Biochemist: The target is an ASCH domain-containing protein from Hyphomicrobiales, possibly just one domain of it: MPDECDAIISIRPNFADAILNGTKTIELRRRIPQIANGSRLWIYATRPTAAVVGVVTITDVDRAHPSEIWQRHKYEVGLDHASFKEYFHGAQEAVAISLEAAERVEPISMSKLRKIRDRFHPPQVLVRLTDSEARALQKLAKR

The starting design is a 74-residue minibinder: NLFDENEALFADGVYTPELDRILDVLIFRYKDRAAASGSERLQRDFREVVRLFKRFAEEGDKEAFRRLIRILRQ

In silico complex, binder last:
Amino acid sequence: MPDECDAIISIRPNFADAILNGTKTIELRRRIPQIANGSRLWIYATRPTAAVVGVVTITDVDRAHPSEIWQRHKYEVGLDHASFKEYFHGAQEAVAISLEAAERVEPISMSKLRKIRDRFHPPQVLVRLTDSEARALQKLAKR
Amino acid sequence: NLFDENEALFADGVYTPELDRILDVLIFRYKDRAAASGSERLQRDFREVVRLFKRFAEEGDKEAFRRLIRILRQ
């Protein structure tokens, strides 16, 4: 069983806002690295926001055929059925990441993120943080 | 309106495929309204809509259904 960790995930601004206001409690991916329940996801909202804007806690990772994922989570995924079908067109598996405890933070810019991890770039999927990086990010979020 | 057109289904309060399809339309309409509004109250109410729907669909909880419908009618 992998240990709980902190990670950064890139999400478009409108979906990030839906997560942080609680109308989207499921994040969808075709694939993700293995990550334990209880892990924290720092939400990097992509351009034009280009900053970490909040943090959530993973409660479950559901892997199933896209049609089963839709049936189980459709009201929580934050997109309509047509967009869902387009995203998973031809896919045999979808990953639904259940999120709770969404908390907004003052935006943490790329320049501040690079002080935590040199040459930091927004992840294409998800990037794990070391314990020291996670502690540093948490201190920035509390300010 | 869907409430008037399906009055007997809503009065029965029994989770059926027919009622599920109607609730699907209503819940997605509510979601779109909550997302577009920026209203914290509507966003909280939408989270409650989803929670009550799950209790109704999974357990047949008629009180959850009654509360769900009250919110959706607003």
């Amino acid at each position: 069983m992998p240990d709980e960790c902190d990670a950064i995930i890139s999400i478009r601004p409108n979906f990030a806002d839906a997560i942080l206001n609680g109308t989207k409690t499921i994040e969808l991916r075709r694939r993700i690295p293995q990550i334990a329940n209880g892990s924290r996801l720092w939400i990097y909202a992509t351009r034009p926001t280009a900053a970490v804007v909040g943090v959530v806690t993973i409660t479950d990772v559901d892997r199933a055929h896209p049609s089963e994922i839709w049936q189980r989570h459709k009201y929580e995924v934050g997109l309509d059925h047509a967009s869902f079908k387009e995203y998973f067109h031809g896919a045999q598996e979808a990953v639904a990441i259940s999120l709770e405890a969404a908390e907004r933070v003052e935006p943490i810019s790329m320049s501040k993120l690079r002080k935590i991890r040199d040459r930091f770039h927004p992840p294409q999927v998800l990037v794990r943080l070391t314990d020291s990086e996670a502690r540093a990010l948490q201190k920035l979020a509390k300010r | 309106n869907l409430f008037d057109e399906n009055e007997a289904l809503f009065a029965d309060g029994v989770y059926t495929p027919e009622l599920d399809r109607i609730l699907d339309v209503l819940i997605f309409r509510y979601k779109d309204r909550a997302a577009a509004s920026g209203s914290e109250r509507l966003q909280r109410d939408f989270r409650e809509v989803v929670r009550l729907f799950k209790r109704f669909a999974e357990e047949g909880d008629k009180e959850a259904f009654r509360r769900l419908i009250r919110i959706l009618r607003q």

Where do they meet?

Structural biologist: The target presents a helix running through Trp70, Lys74, Tyr75 and Glu76, the loop after it, and a patch from Asn21 to Thr23. On the binder's second helix, Asp24, Ile27 and Phe28 gather around Tyr75. On its third, Gln43, Phe46 and Arg47 meet the patch, while Val50, Phe53 and Lys54 face Tyr75 and Glu76. Every structure and every gain or loss in binding here is computed, not measured.

Biochemist: Each trial mutates the best binder so far, the baseline. How does Leu23Phe + Gln43Arg + Phe46Val compare with the start?

Structural biologist: It probably underperforms, so the start stays. In the baseline, Leu23 grazes the target's Tyr75, Gln43 rests against Asn21 and Thr23, and Phe46 against Thr23. The variant has no reliable placement. Shrinking Phe46 may remove useful packing, but the three mutations can't be separated.

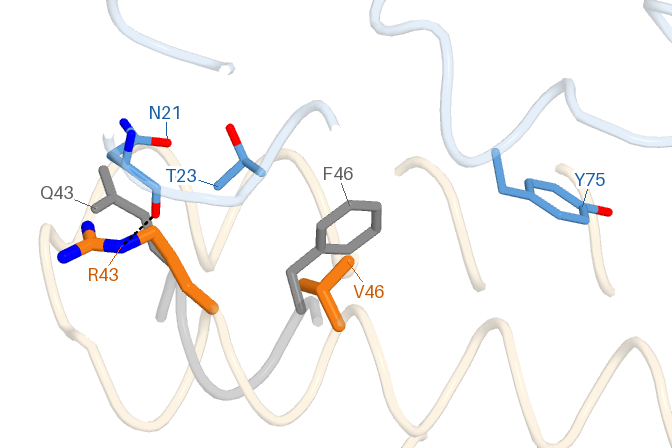
Gln43Arg and Phe46Val near the target's Asn21, Thr23 and Tyr75, with old side chains gray, new ones orange and target residues blue. These views use one predicted model apiece and draw its polar contacts as dashes; the discussion ignores those that don't recur across predictions.

Biochemist: What does Asp20Glu, on the second helix, do to binding?

Structural biologist: Predicted binding strength increases, and this becomes the baseline. Asp20 has no lasting target contact, whereas Glu20, one methylene longer, forms a salt bridge with the target's Lys74. The extra reach may help, though that alone doesn't prove the bridge is responsible.

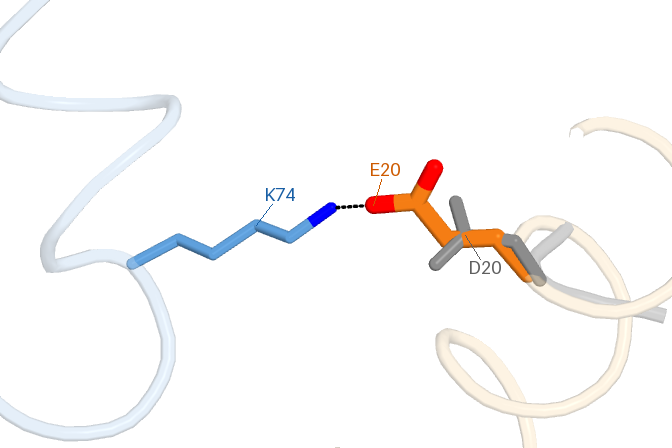
Asp20Glu with the target's Lys74.

Biochemist: How would Phe53Tyr change the interaction?

Structural biologist: It likely wouldn't, and Phe53 stays. Either ring lies against the target's Tyr75 from the third helix, and the added hydroxyl finds no new partner on the target.

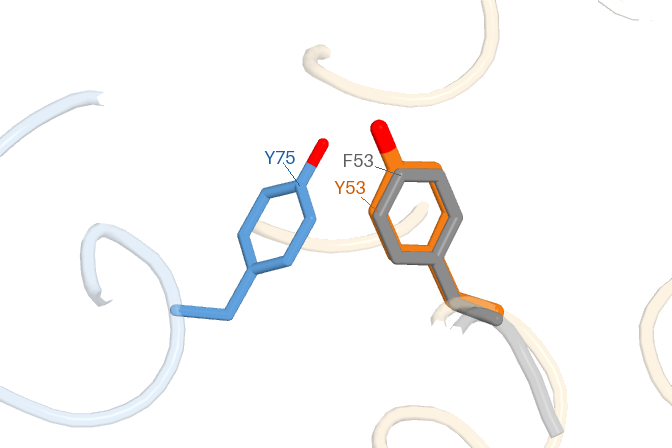
Phe53Tyr beside the target's Tyr75.

Biochemist: How does Phe65Gln, on the fourth helix, fare?

Structural biologist: It probably falls short of the baseline and is dropped. Neither residue makes steady contact with the target, yet the binder's Gln43 loses its packing on Thr23, and Arg47 loses its hydrogen bond to the Asn21 backbone. Phe65 may support the binder's fold, so that a polar replacement shifts the third helix.

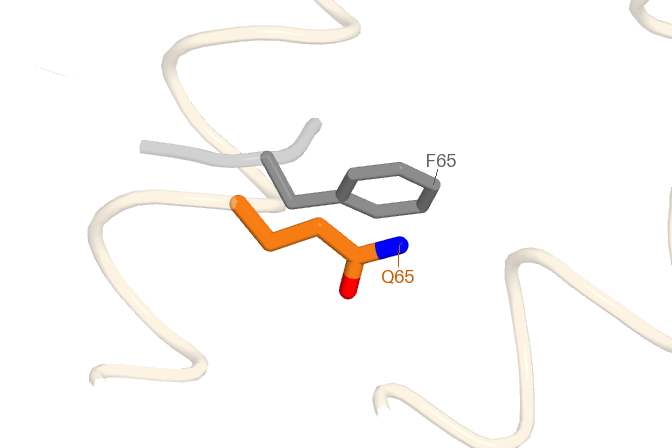
Phe65Gln, with no target residue near enough to draw.

Biochemist: What is the effect of Val50Asn?

Structural biologist: Computed binding strength decreases, so we keep valine. It sits on the third helix against the target's Glu76, and with asparagine the complex can't be modelled with confidence. A polar amide is plausibly costly to bury there, and asparagine is also a poor helix former.

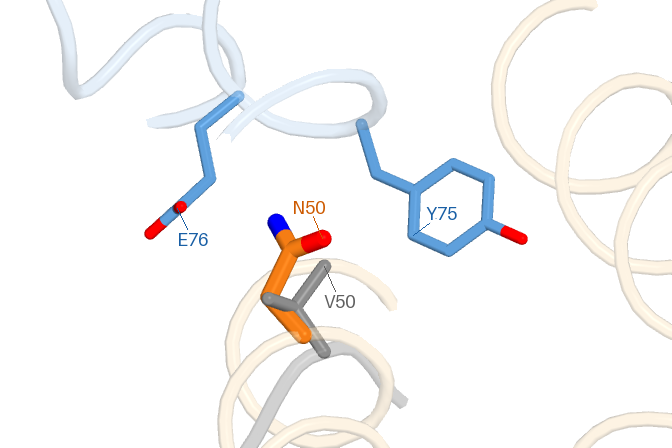
Val50Asn near the target's Tyr75 and Glu76.

Biochemist: What would Asp24Phe do?

Structural biologist: It would weaken the predicted interaction greatly, and it is discarded. Asp24 forms a salt bridge with the target's Lys74, and both hydrogen-bonds to Tyr75 and packs against it. Phenylalanine can supply neither polar link and is much bulkier, which may be why no dependable binding arrangement emerges.

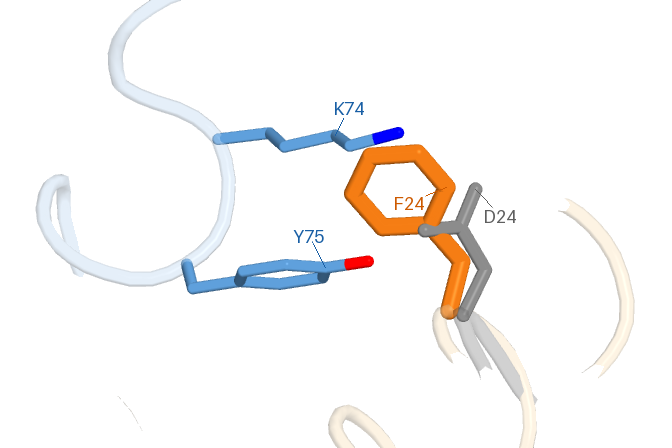
Asp24Phe laid onto the earlier design's pose, with the target's Lys74 and Tyr75.

Biochemist: How does Lys31Arg measure up?

Structural biologist: It probably outperforms the baseline by a wide margin, and takes its place. Lys31, further along the second helix, only brushes the target's Tyr75, while Arg31 settles against Gly78 in the loop. The charge is unchanged, so shape is the likelier cause: glycine leaves the backbone exposed, which may suit a long side chain ending in a flat guanidinium group.

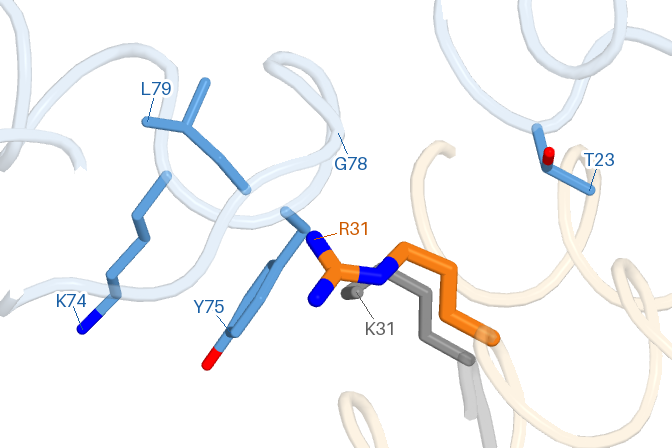
Lys31Arg among the target's Thr23, Lys74, Tyr75, Gly78 and Leu79.

Biochemist: What happens to binding with Phe28Gly?

Structural biologist: Predicted strength drops sharply, so Phe28 remains. Its ring covers the target's Trp70, Lys74 and Tyr75, and without it the binder finds no convincing position. Glycine presumably leaves that surface bare and may loosen the second helix too.

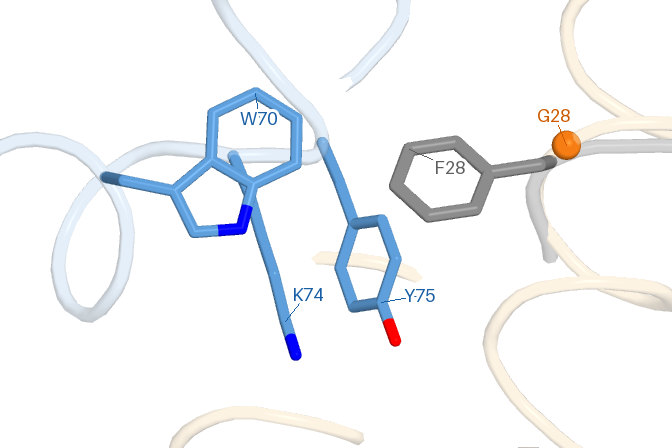
Phe28Gly facing the target's Trp70, Lys74 and Tyr75.

Biochemist: How would Glu20Asp + Arg31Met + Ala35Gly affect the interaction?

Structural biologist: They would weaken it greatly in the prediction, and none is kept. In this baseline, Glu20 hydrogen-bonds to the target's Gln71 and pairs with Lys74, whereas Asp20 hardly reaches Lys74. Met31 only skims Tyr75 and Gly78, and Gly35 loses the alanine's packing against Thr23. Contacts thin out at all three positions, so no single mutation can take the blame.

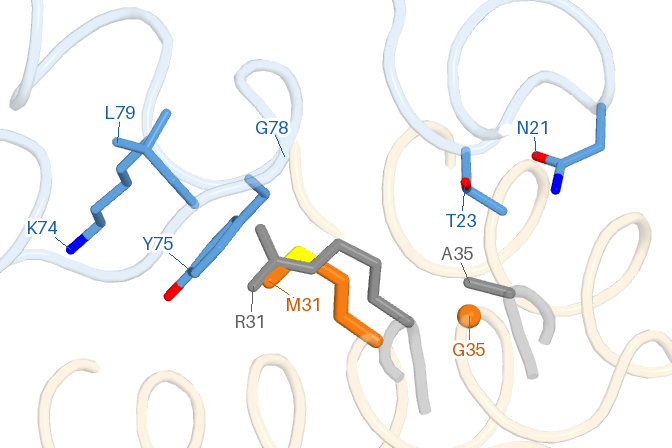
Arg31Met and Ala35Gly near the target's Thr23, Tyr75 and Gly78.

Biochemist: And how does Glu20Thr compare?

Structural biologist: It probably matches the baseline, which keeps Glu20. Threonine gives up both the hydrogen bond to the target's Gln71 and the salt bridge to Lys74, at no evident cost. So the bridge looks dispensable, at least with Arg31 present, and contacts alone don't explain glutamate's earlier advantage over aspartate.

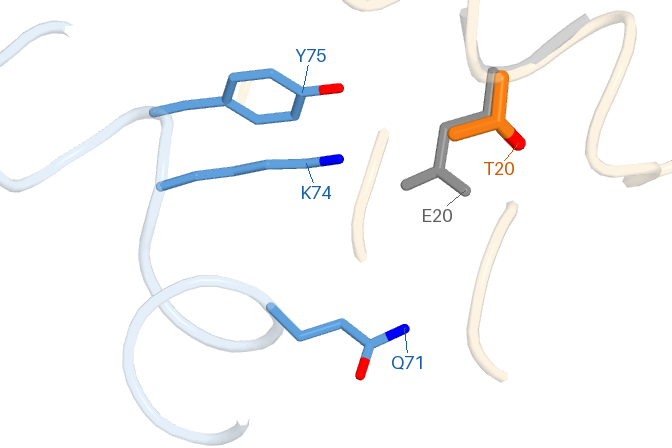
Glu20Thr near the target's Gln71, Lys74 and Tyr75.

Biochemist: What impact does Arg31His have?

Structural biologist: Modelled binding strength decreases, and arginine stays. His31 loses the packing against the target's Gly78 and makes only a glancing contact with Thr23. The shorter, mostly uncharged side chain seems unable to cover the loop as arginine does.

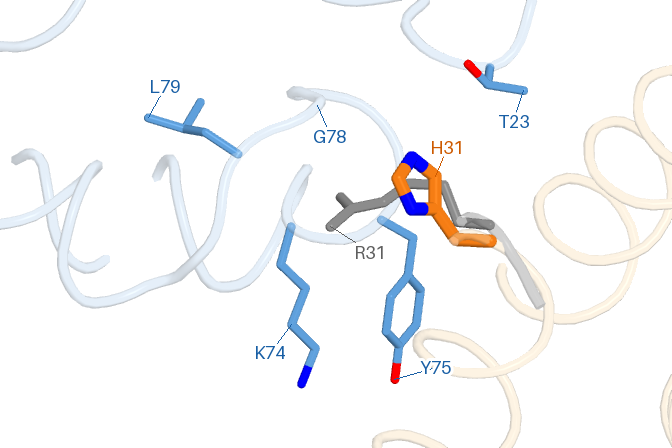
Arg31His with the target's Thr23, Tyr75 and Gly78.

Biochemist: What would Glu7Ala + Gly13Pro + Ser39Asp do?

Structural biologist: They are predicted to strengthen the interaction, and all three enter the baseline. Position 7 is in the binder's first helix and the other two are in loops. None holds a target contact before or after, so the interface offers no explanation. Proline might stiffen its loop, but the gain can only be assigned to the set.

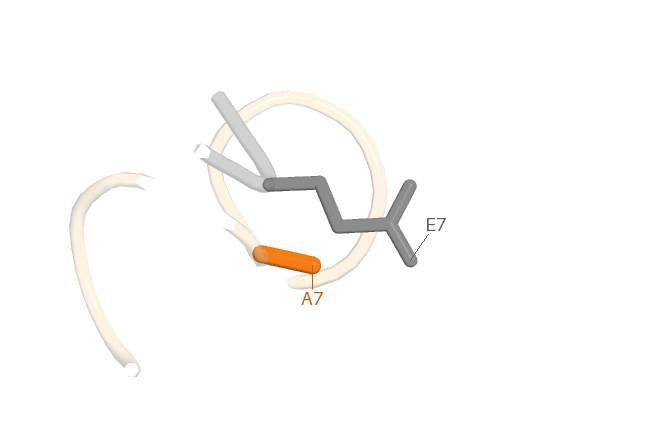
Glu7Ala, with no target residue within drawing range.

Biochemist: Where does Ile22Val stand against that baseline?

Structural biologist: Probably level with it, so Ile22 is retained. It belongs to the second helix, but neither side chain engages the target, and losing one carbon appears to be tolerated.

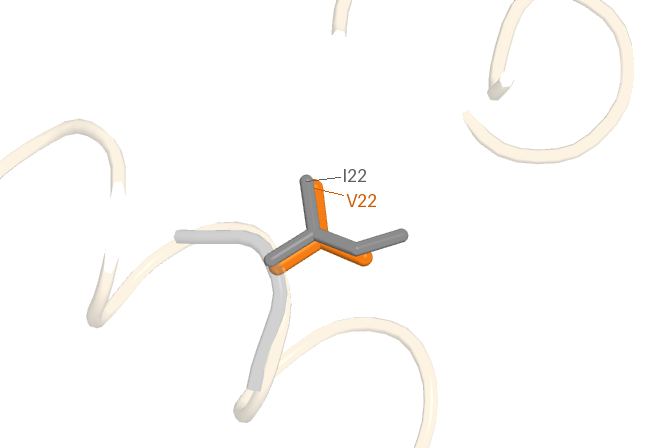
Ile22Val, with no target residue close enough to show.

Biochemist: How does binding respond to Arg31Tyr + Gln43Thr + Phe46Arg?

Structural biologist: Computed strength falls steeply, and the baseline stands. Tyr31 trades the target's Gly78 for Tyr75, packing against it and hydrogen-bonding to its backbone. Thr43 keeps Thr23 but loses Asn21, Arg46 leaves Thr23 and only grazes Gly78, and the binder's Ala35 comes off Thr23 too. The new hydrogen bond apparently can't offset these combined losses.

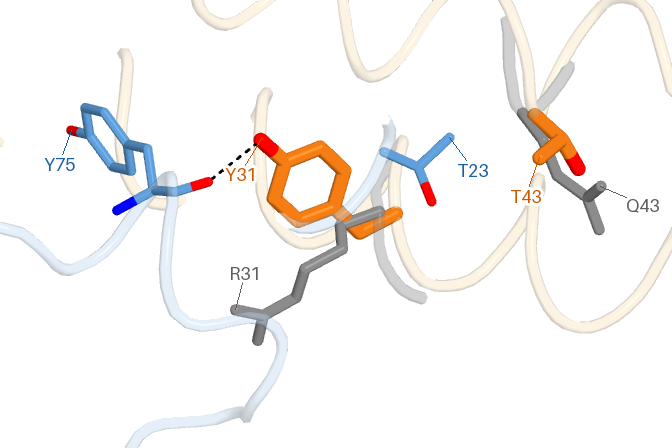
Arg31Tyr and Gln43Thr with the target's Thr23 and Tyr75, the old binder laid onto the new pose.

Biochemist: How would Phe28Tyr + Phe46Met + Arg47His alter things?

Structural biologist: They would be expected to weaken binding greatly, so they are set aside. Tyr28 keeps the target's Tyr75 but loses Trp70 and Lys74. Met46 leaves Thr23 and just brushes Tyr75. His47 gives up arginine's hydrogen bond to the Asn21 backbone and its packing on Gly22, merely skimming Thr25. The binder's Arg31 also loses Gly78, and Gln43 loses Asn21. Both helices seem to slip, though no one mutation is isolated.

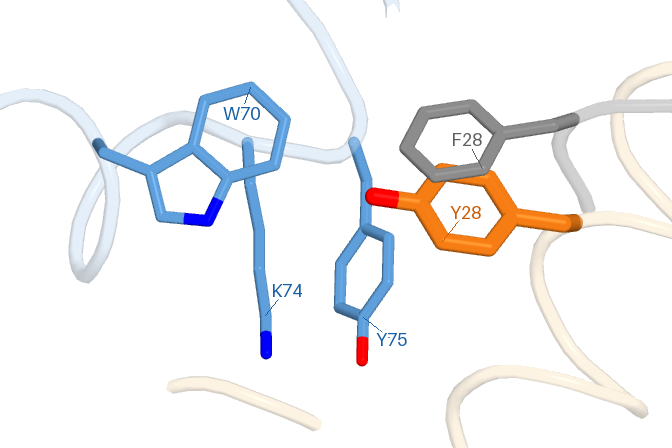
Phe28Tyr beside the target's Trp70, Lys74 and Tyr75.

Biochemist: How does Ala34His do against the baseline?

Structural biologist: It probably underperforms badly, and alanine stays. Ala34, on the second helix, has only a faint contact with the target's Thr23, and His34 has no consistent one. That hardly accounts for so large a drop. Perhaps the ring is too bulky to let the binder sit as before.

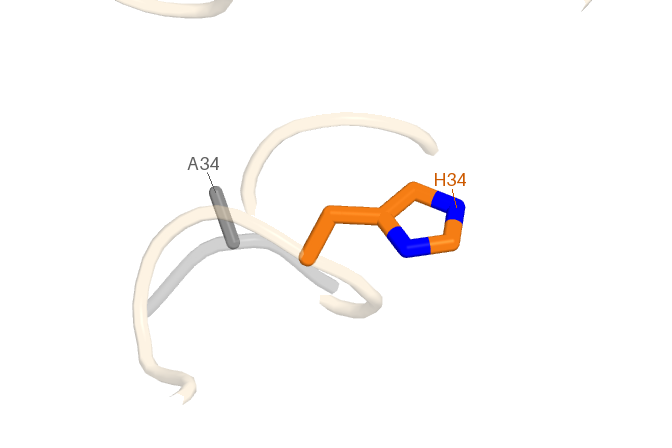
Ala34His, the old binder laid onto the new pose, with no target residue near enough to draw.

Biochemist: What does Ile27Leu do to binding strength?

Structural biologist: It decreases in the prediction, so Ile27 is kept. Both isomers pack against the target's Tyr75, and the contacts don't distinguish them. Isoleucine's branch close to the backbone may simply fit that ring better.

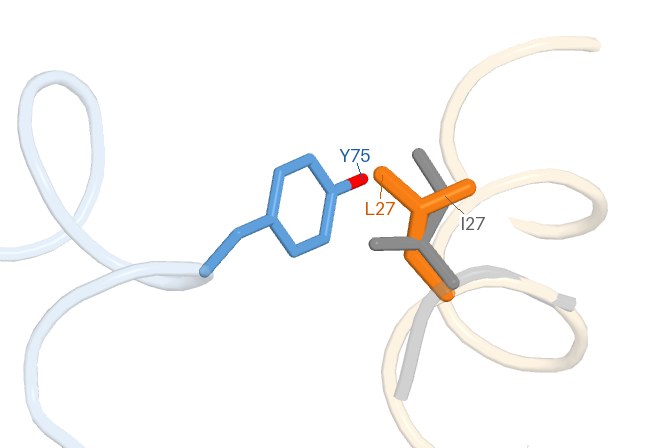
Ile27Leu against the target's Tyr75.

Biochemist: Which design comes out best overall?

Structural biologist: The one carrying Glu7Ala + Gly13Pro + Asp20Glu + Lys31Arg + Ser39Asp. It is predicted to bind far better than the start, with a confidently modelled interface. Its sequence is: NLFDENAALFADPVYTPELERILDVLIFRYRDRAAASGDERLQRDFREVVRLFKRFAEEGDKEAFRRLIRILRQ

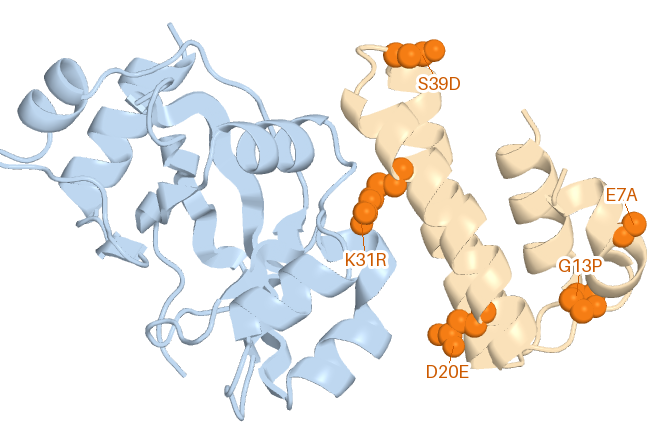
The whole final complex, with the target pale blue, the binder pale orange and side chains that differ from the start as orange spheres.

Biochemist: So what does this target want from a binder?

Structural biologist: The predictions favor surrounding the target's Tyr75 and Lys74. On the binder, that means a small acid at 24 for the salt bridge and hydrogen bond, isoleucine at 27, phenylalanine at 28 reaching across to Trp70, and either phenylalanine or tyrosine at 53. Arginine at 31, lying on Gly78, gives the largest single gain. Glutamate at 20 beats aspartate, though threonine does about as well as glutamate.

At the target's Glu76, the best model has nonpolar Val50 beside a salt bridge from Lys54. The patch from Asn21 to Thr23 is held by the binder's Ala35, Gln43, Phe46 and Arg47. Those four were changed only in combinations, all unfavorable, so their individual worth is uncertain.

The predictions argue against a bulky hydrophobe at 24, leucine at 27, glycine at 28, histidine at 31 or 34, and a polar amide at 50. They also favor keeping Phe65, which appears to support the interface from outside it.